Researcher: The target is an Archease domain-containing protein from unclassified candidate division Zixibacteria, possibly just one domain of it: MKRAEFRFEIVEDLASADFIFDAYGRTLEDLFKACATACFTAITEIERVEPSKEYNLMVDGEDQNELLYNYIAELIYLKDTEKSFFSYFEIHIAEDKKSLTSIVKGEPISYDKHVIKTDVKAVTHHRLNITERDGEFVTRMVLDL

The starting antibody Fv, numbered sequentially along each chain, is: VH: EVQLVESGGGLVQPGGSLRLSCAASGLTYRNYDLRWVRQAPGKGLEWVSLIIPSGDTNYADSVKGRFIISRHNSKNILYLQMNSLRAEDTAVYFCARFRPYKGIDVWGQGTAVTVSA VL: DIQLTQSPSFLSASVGDRVTITCRASQGIHDKLAWYQQKPGRAPKLLIYAAFFSSSGVPSRFSGSGSGTVFTLTISSLQPEDFATYYCQQNLGFEVTFGQGTKLEIK

Structure prediction before any mutation:
């Protein structure tokens, strides 16, 4: 099985109630996947979430930073409207970096199965700046709890 | 290009009924959070109703129990059924597409509703 | 339910002026605030979303800032076409609310 080409690292800030992480991906799509995965790792034990129901998203923005913000915001909205957790994220970003499509998979929340860690209420644009470092895409993301 | 076009506005007496329609081009209604927003003459904007992709609906307190939002997915038409109309329902009614990260990014041109005796 | 209060409700200014309009939320809404421009007889037009991002085609003289409970829309150098009514709107919850509006007129 191919190894995941993305990772994230939680940033501990004792002065803040926010959830902060640094995300890394070998491609822009992998970076977006890292951010989505980090978001749902904050919310639940993502390994307990079966990717049994599929959702299709279309998201737009004027650049890659705006596009990432909008994607994560759409996922948080979908979590609340579908009362579901997600564990699978497939992303395809257009060449101009102004739109994406995504396949998202997860399942309805079940208190017998899932662990509820915290509620992520919003993504912020604070400190959001995608850069390239050592051959990979990197950003910090701040989620409001 | 996404366009929303409202129709069905007009003059109606208090207690009457009216159905507004909103036709779309360039989008598929079942995939989006869709809304009605109104604006009374000389006043600000007031949201009225929403329907989300799951089919769930919600309403402003001022219209709850009197207005019914619905959509016809194959015709790509959004509806607002307005019953038991009151003078304070007099407004221009806009249909709108809501995006969680933007708010309302597409507005129709509006259709005028006047409720008077 | 989240209340939005704009200040000022009415503003008179000259072409070339710098203008700031404030929106205050009754509770924290993070960055979930949009700004709209509406000209008489027209539908509103989205200017700024997420307190900060400019909508497509919006001139660079428009900028937004703020988070939490206090937000501003700034027009750095007014143009004749900028005279309109401006509304803020929160979208933290499903039931969005609008500010009462700020009418910007020629001095």
């Amino acid at each position: 099985m191919k190894r995941a080409e993305f990772r994230f690292e939680i940033v501990e800030d004792l002065a803040s109630a926010d959830f902060i992480f640094d995300a890394y991906g070998r491609t822009l799509e992998d970076l977006f996947k890292a951010c989505a995965t980090a978001c749902f790792t904050a919310i639940t034990e993502i390994e307990r979430v079966e990717p049994s129901k599929e959702y299709n998203l279309m998201v737009d923005g004027e650049d890659q930073n705006e596009l990432l913000y909008n994607y994560i915001a759409e996922l948080i909205y979908l979590k609340d409207t579908e009362k579901s957790f997600f564990s699978y994220f497939e992303i395809h970003i257009a060449e101009d970096k102004k739109s994406l499509t995504s396949i998202v998979k997860g399942e309805p929340i079940s208190y017998d199965k899932h662990v509820i860690k915290t509620d992520v209420k919003a993504v912020t644009h604070h400190r959001l700046n995608i850069t390239e470092r050592d051959g990979e895409f990197v950003t910090r993301m701040v989620l409001d709890l | 290009e996404v366009q929303l076009v409202e129709s069905g506005g007009g003059l109606v007496q208090p207690g009457g009924s009216l159905r507004l329609s909103c036709a779309a081009s360039g989008l598929t209604y079942r995939n989006y959070d869709l809304r009605w927003v109104r604006q009374a003459p000389g006043k600000g904007l007031e949201w009225v109703s929403l329907i989300i992709p799951s089919g769930d609906t919600n309403y402003a307190d001022s219209v709850k129990g009197r207005f019914i939002i619905s959509r016809h997915n194959s015709k790509n038409i959004l509806y607002l059924q307005m019953n038991s109309l009151r003078a304070e329902d007099t407004a221009v009614y806009f249909c709108a597409r809501f995006r969680p990260y933007k708010g309302i990014d597409v507005w129709g041109q509006g259709t005028a509703v006047t409720v008077s005796a | 339910d989240i209340q939005l209060t704009q200040s000022p409700s009415f503003l008179s200014a000259s072409v070339g002026d710098r203008v700031t309009i404030t929106c205050r939320a009754s509770q924290g809404i993070h960055d979930k605030l949009a700004w709209y421009q509406q000209k008489p007889g027209r539908a509103p037009k989205l200017l700024i979303y997420a307190a900060f991002f400019s909508s497509s085609g919006v001139p660079s003289r428009f900028s937004g800032s703020g988070s939490g409970t206090v937000f501003t829309l700034t027009i750095s150098s007014l143009q004749p076409e900028d005279f309109a009514t401006y509304y803020c709107q929160q979208n933290l919850g499903f039931e969005v609310t609008f500010g009462q509006g700020t009418k910007l007129e020629i001095k």

Modeller: Every structure and outcome here is a computer prediction, with nothing measured in a lab.

Researcher: With the starting design as the template, what do VL H30K and VL Y49L do?

Modeller: The predicted effect is strongly negative. In the template, VL H30 lies against target A122 and hydrogen-bonds to target D144, while the framework residue VL Y49 hydrogen-bonds to E66 and N70 on a target helix. Leucine cannot make such bonds. But the candidate has no reliable docked structure, so the cause is uncertain.

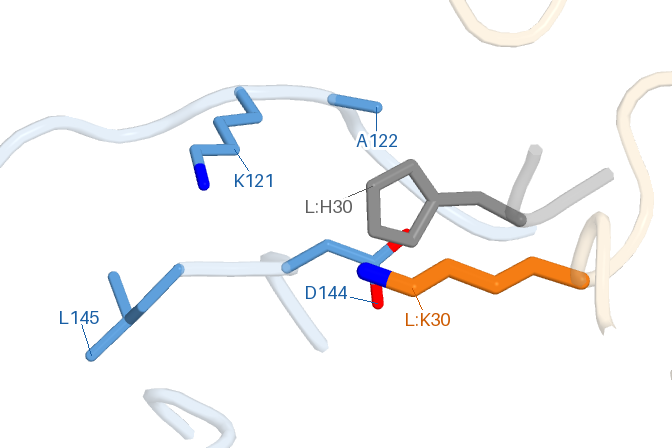
VL H30K near target K121, A122 and D144, with the old side chain gray, the new one orange and target residues blue. Throughout, dashed lines are the polar contacts of just the one model drawn; some don't hold up in repeat predictions, and the text doesn't count them.

Researcher: What about VL F52E with VL S56Y, both in CDR-L2?

Modeller: That candidate ranks far lower. VL F52 normally rests against target H125, and VL S56 hydrogen-bonds to target E62. Trading a ring for a charge, or a small side chain for a bulky one, could upset these contacts, but the predicted placement is too uncertain to tell.

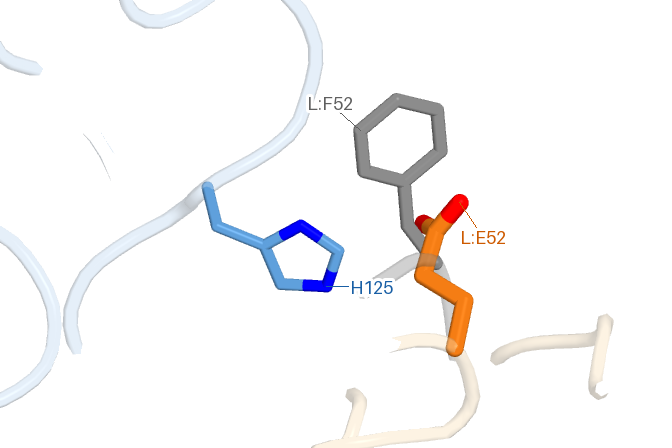
VL F52E beside target H125.

Researcher: And VH S54H with VL D31L?

Modeller: The ranking is essentially unchanged, so the template stays. VH H54 only grazes target E82, as the serine does. VL L31 keeps the aspartate's packing against target H125 but loses its hydrogen bond to target Y69, which suggests that bond is dispensable in this setting.

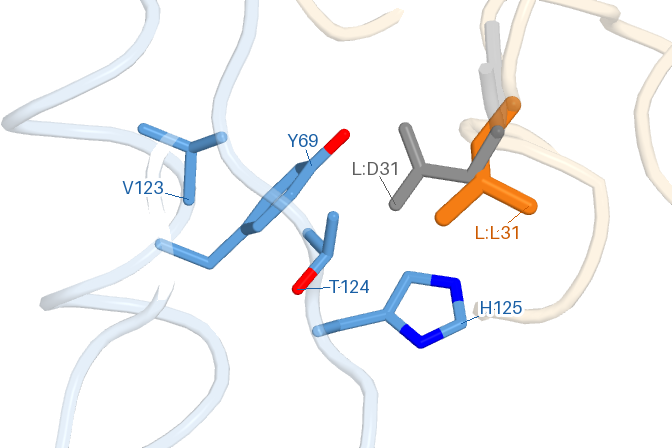
VL D31L with target Y69, T124 and H125.

Researcher: How does VH Y101M fare alongside VL Y49Q?

Modeller: Predicted binding is much weaker. The template's VH Y101, in CDR-H3, sits against target V59 and N70 and hydrogen-bonds to target D60. Both tyrosines touch target N70, so removing them together may strip that patch of support. No dependable complex emerges to check this.

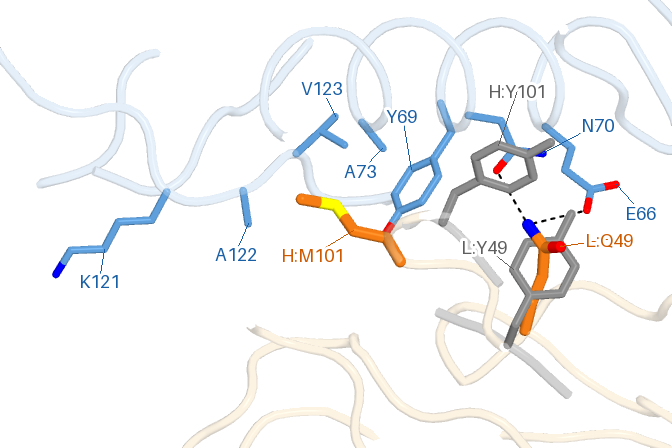
VH Y101M and VL Y49Q around target E66, Y69 and N70.

Researcher: Suppose the mutations are VH Y101W and VL D31S.

Modeller: The candidate ranks lower. Tryptophan keeps the packing on target V59 and N70 and reaches target E74, but drops the hydrogen bond to target D60. VL S31 loses target Y69 and only brushes target H125. Either loss could outweigh the extra ring surface.

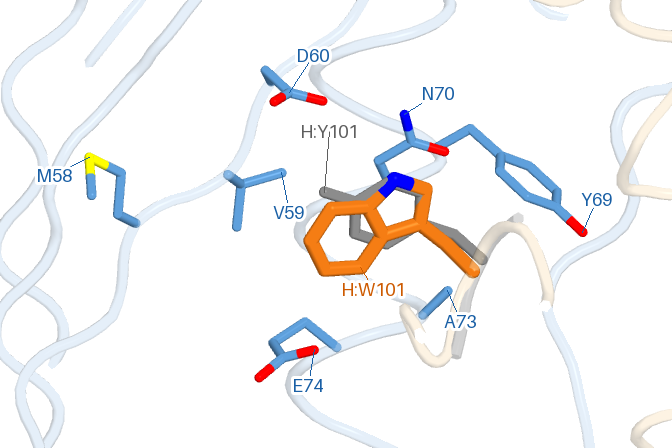
VH Y101W among target V59, D60, N70 and E74.

Researcher: What happens with VL H30Y and VL D31E in CDR-L1?

Modeller: Predicted binding is much stronger, and this becomes the template. VL Y30 gives up the hydrogen bond to target D144 but spreads across target K121, A122 and D144. VL E31, one carbon longer than aspartate, keeps the bond to target Y69, packs against target T124, and adds hydrogen bonds to the side chain and backbone of target H125. VL K32 also gains a bond to the target's K121 backbone. A broader ring and longer reach plausibly seat the loop better, though the credit belongs to the pair.

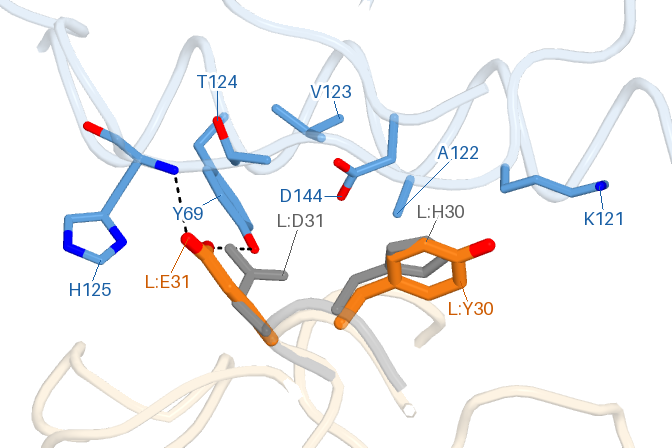
VL D31E and VL H30Y with target Y69, K121, A122, T124, H125 and D144.

Researcher: On that template, what do VL K32N and VL Y49H do?

Modeller: Their predicted effect is negative. The shorter VL N32 no longer reaches the target's K121 backbone. VL H49 still packs against target E66 and bonds to target N70, but loses the hydrogen bond to E66. VH Y101 also loses its bond to target D60, so the cost may be spread over both chains.

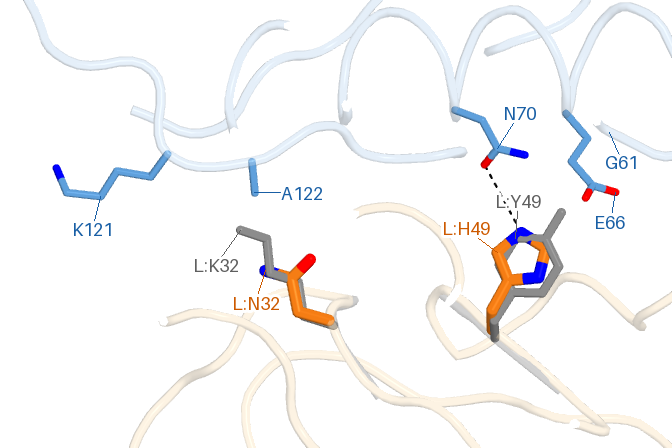
VL Y49H and VL K32N near target E66, N70, K121 and A122.

Researcher: How about VH R99S with VL F53Y?

Modeller: This ranks below the template. VH R99 in CDR-H3 hydrogen-bonds to the backbone of target M58, whereas serine makes no lasting contact. VL Y53 keeps the phenylalanine's packing on target E66 and Y69 and adds target H125, but VL K32 loses its hold on target K121 and A122. The lost backbone bonds may matter more than the gains.

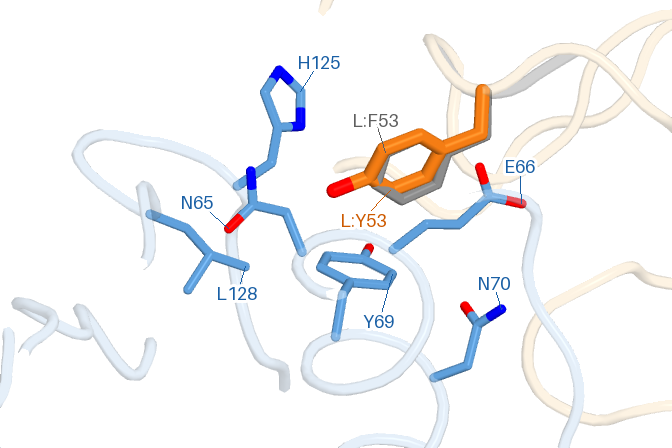
VL F53Y against target E66, Y69 and H125.

Researcher: And VL E31Q with VL S56H?

Modeller: Predicted binding is weaker. Glutamine matches glutamate's length, yet VL Q31 bonds to target T124 in place of target Y69 and H125. That suggests the carboxylate matters as well as reach. VL H56 turns a glancing contact with target E62 into a hydrogen bond and packing, without rescuing the candidate.

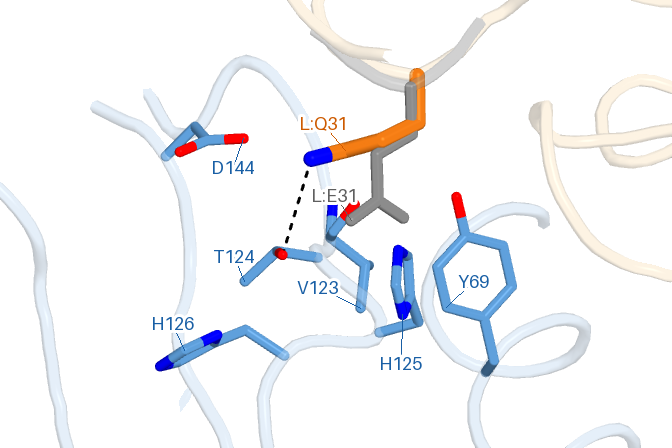
VL E31Q with target Y69, T124 and H125.

Researcher: What comes of VH R99W and VL Y49P?

Modeller: A large negative effect is predicted. VH W99 merely skims target M58 and E74, without arginine's backbone bond. VL P49 has neither tyrosine's ring nor its hydroxyl and loses target E66 and N70. CDR-L1 contacts fall away too, hinting at a wider disturbance that new contacts from VH N31 do not offset.

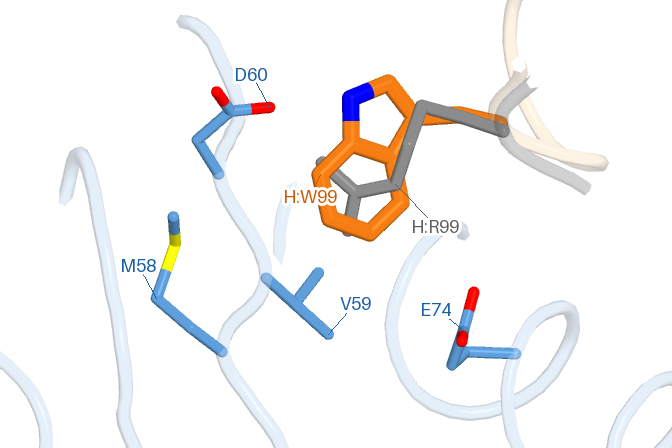
VH R99W near target M58, D60 and E74.

Researcher: What about VL E31D with VL F94L?

Modeller: The pair ranks lower. VL D31 keeps the bond to target Y69 but falls short of target T124 and H125. In CDR-L3, VL F94 covers target Y77, D80 and T81, while leucine retains only Y77. Both side chains shrink and both lose contacts, so either could be responsible.

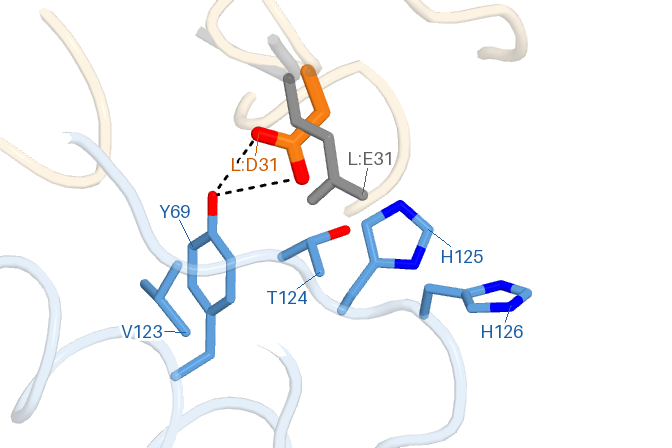
VL E31D beside target Y69, T124 and H125.

Researcher: How do VH P53R and VH S54N in CDR-H2 compare?

Modeller: Predicted binding is stronger, making this the new template. VH P53 has no persistent contact, but arginine reaches the backbone of target N56. VH N54 bonds to the backbone of target T81, which serine only grazes. These polar side chains seem to find backbone partners the old ones leave unused, though their shares cannot be separated.

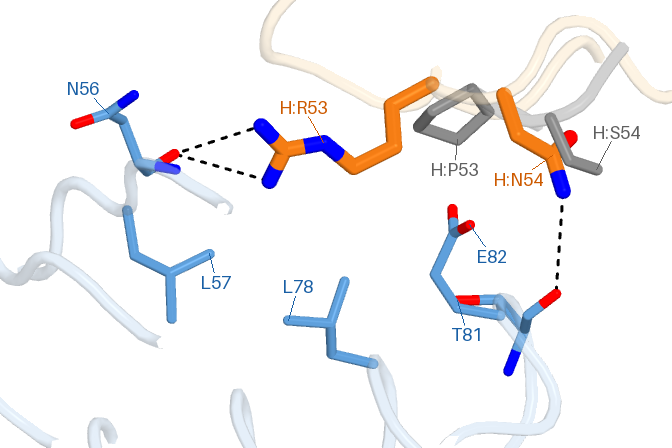
VH P53R and VH S54N with target N56, T81 and E82.

Researcher: Next, VH Y32N with VL Y30L?

Modeller: The predicted effect is negative. VH N32 loses the tyrosine's faint contact with target M58. VL L30 only skims target K121, A122 and D144, suggesting that this patch suits a broad ring. VH R53 also swaps its bond to target N56 for a salt bridge with target E74.

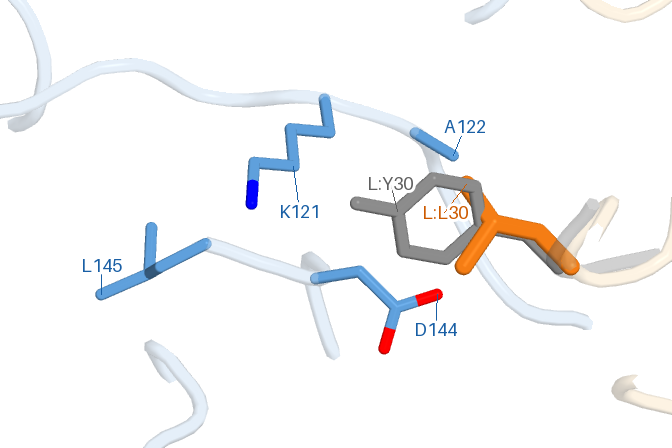
VL Y30L near target K121, A122 and D144.

Researcher: And VH L34M with VH P100S?

Modeller: This candidate ranks higher and becomes the template. VH P100 packs against target E74 and Y77. Serine keeps the Y77 contact and hydrogen-bonds to E74, which proline cannot do. VH N54 gains a bond to target E82 as well. Neither leucine nor methionine at VH 34 steadily touches the target, so serine is the likelier cause, though an indirect effect remains possible.

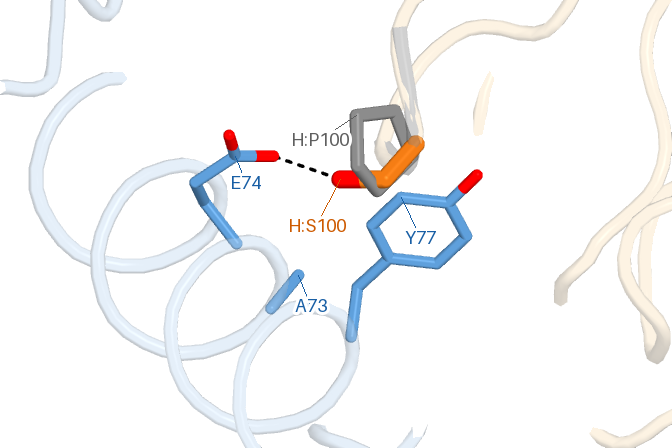
VH P100S with target A73, E74 and Y77.

Researcher: Which design is best overall?

Modeller: That last one, which ranks far above the start and has a confidently predicted interface. It carries VL H30Y and D31E, with VH L34M, P53R, S54N and P100S: VH: EVQLVESGGGLVQPGGSLRLSCAASGLTYRNYDMRWVRQAPGKGLEWVSLIIRNGDTNYADSVKGRFIISRHNSKNILYLQMNSLRAEDTAVYFCARFRSYKGIDVWGQGTAVTVSA VL: DIQLTQSPSFLSASVGDRVTITCRASQGIYEKLAWYQQKPGRAPKLLIYAAFFSSSGVPSRFSGSGSGTVFTLTISSLQPEDFATYYCQQNLGFEVTFGQGTKLEIK

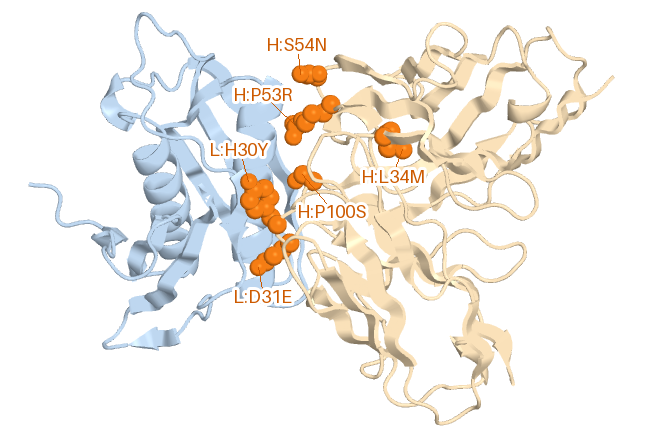
The final complex, with the target pale blue, the binder pale orange and side chains that differ from the start as orange spheres.

Researcher: So what does this target want from a binder?

Modeller: The predictions favor aromatic side chains along its helical face: VL Y49 at target E66 and N70, VL F53 at target E66 and Y69, and VH F98 and VL F94 at target Y77. Around target K121 to H125, they favor a broad ring at VL 30 and a long carboxylate at VL 31, with VL F52 against target H125.

From VH, they favor hydrogen-bond donors. VH R53, N54 and R99 reach the target's backbone, VH S100 meets target E74, and VH Y101 bonds to target D60, which also forms salt bridges with VH R99 and K102.

They argue against replacing VL Y49, VH R99 or VH Y101, against leucine or lysine at VL 30, and against shortening or neutralizing VL E31. Since the mutations all come in pairs, each preference at a single position remains an inference.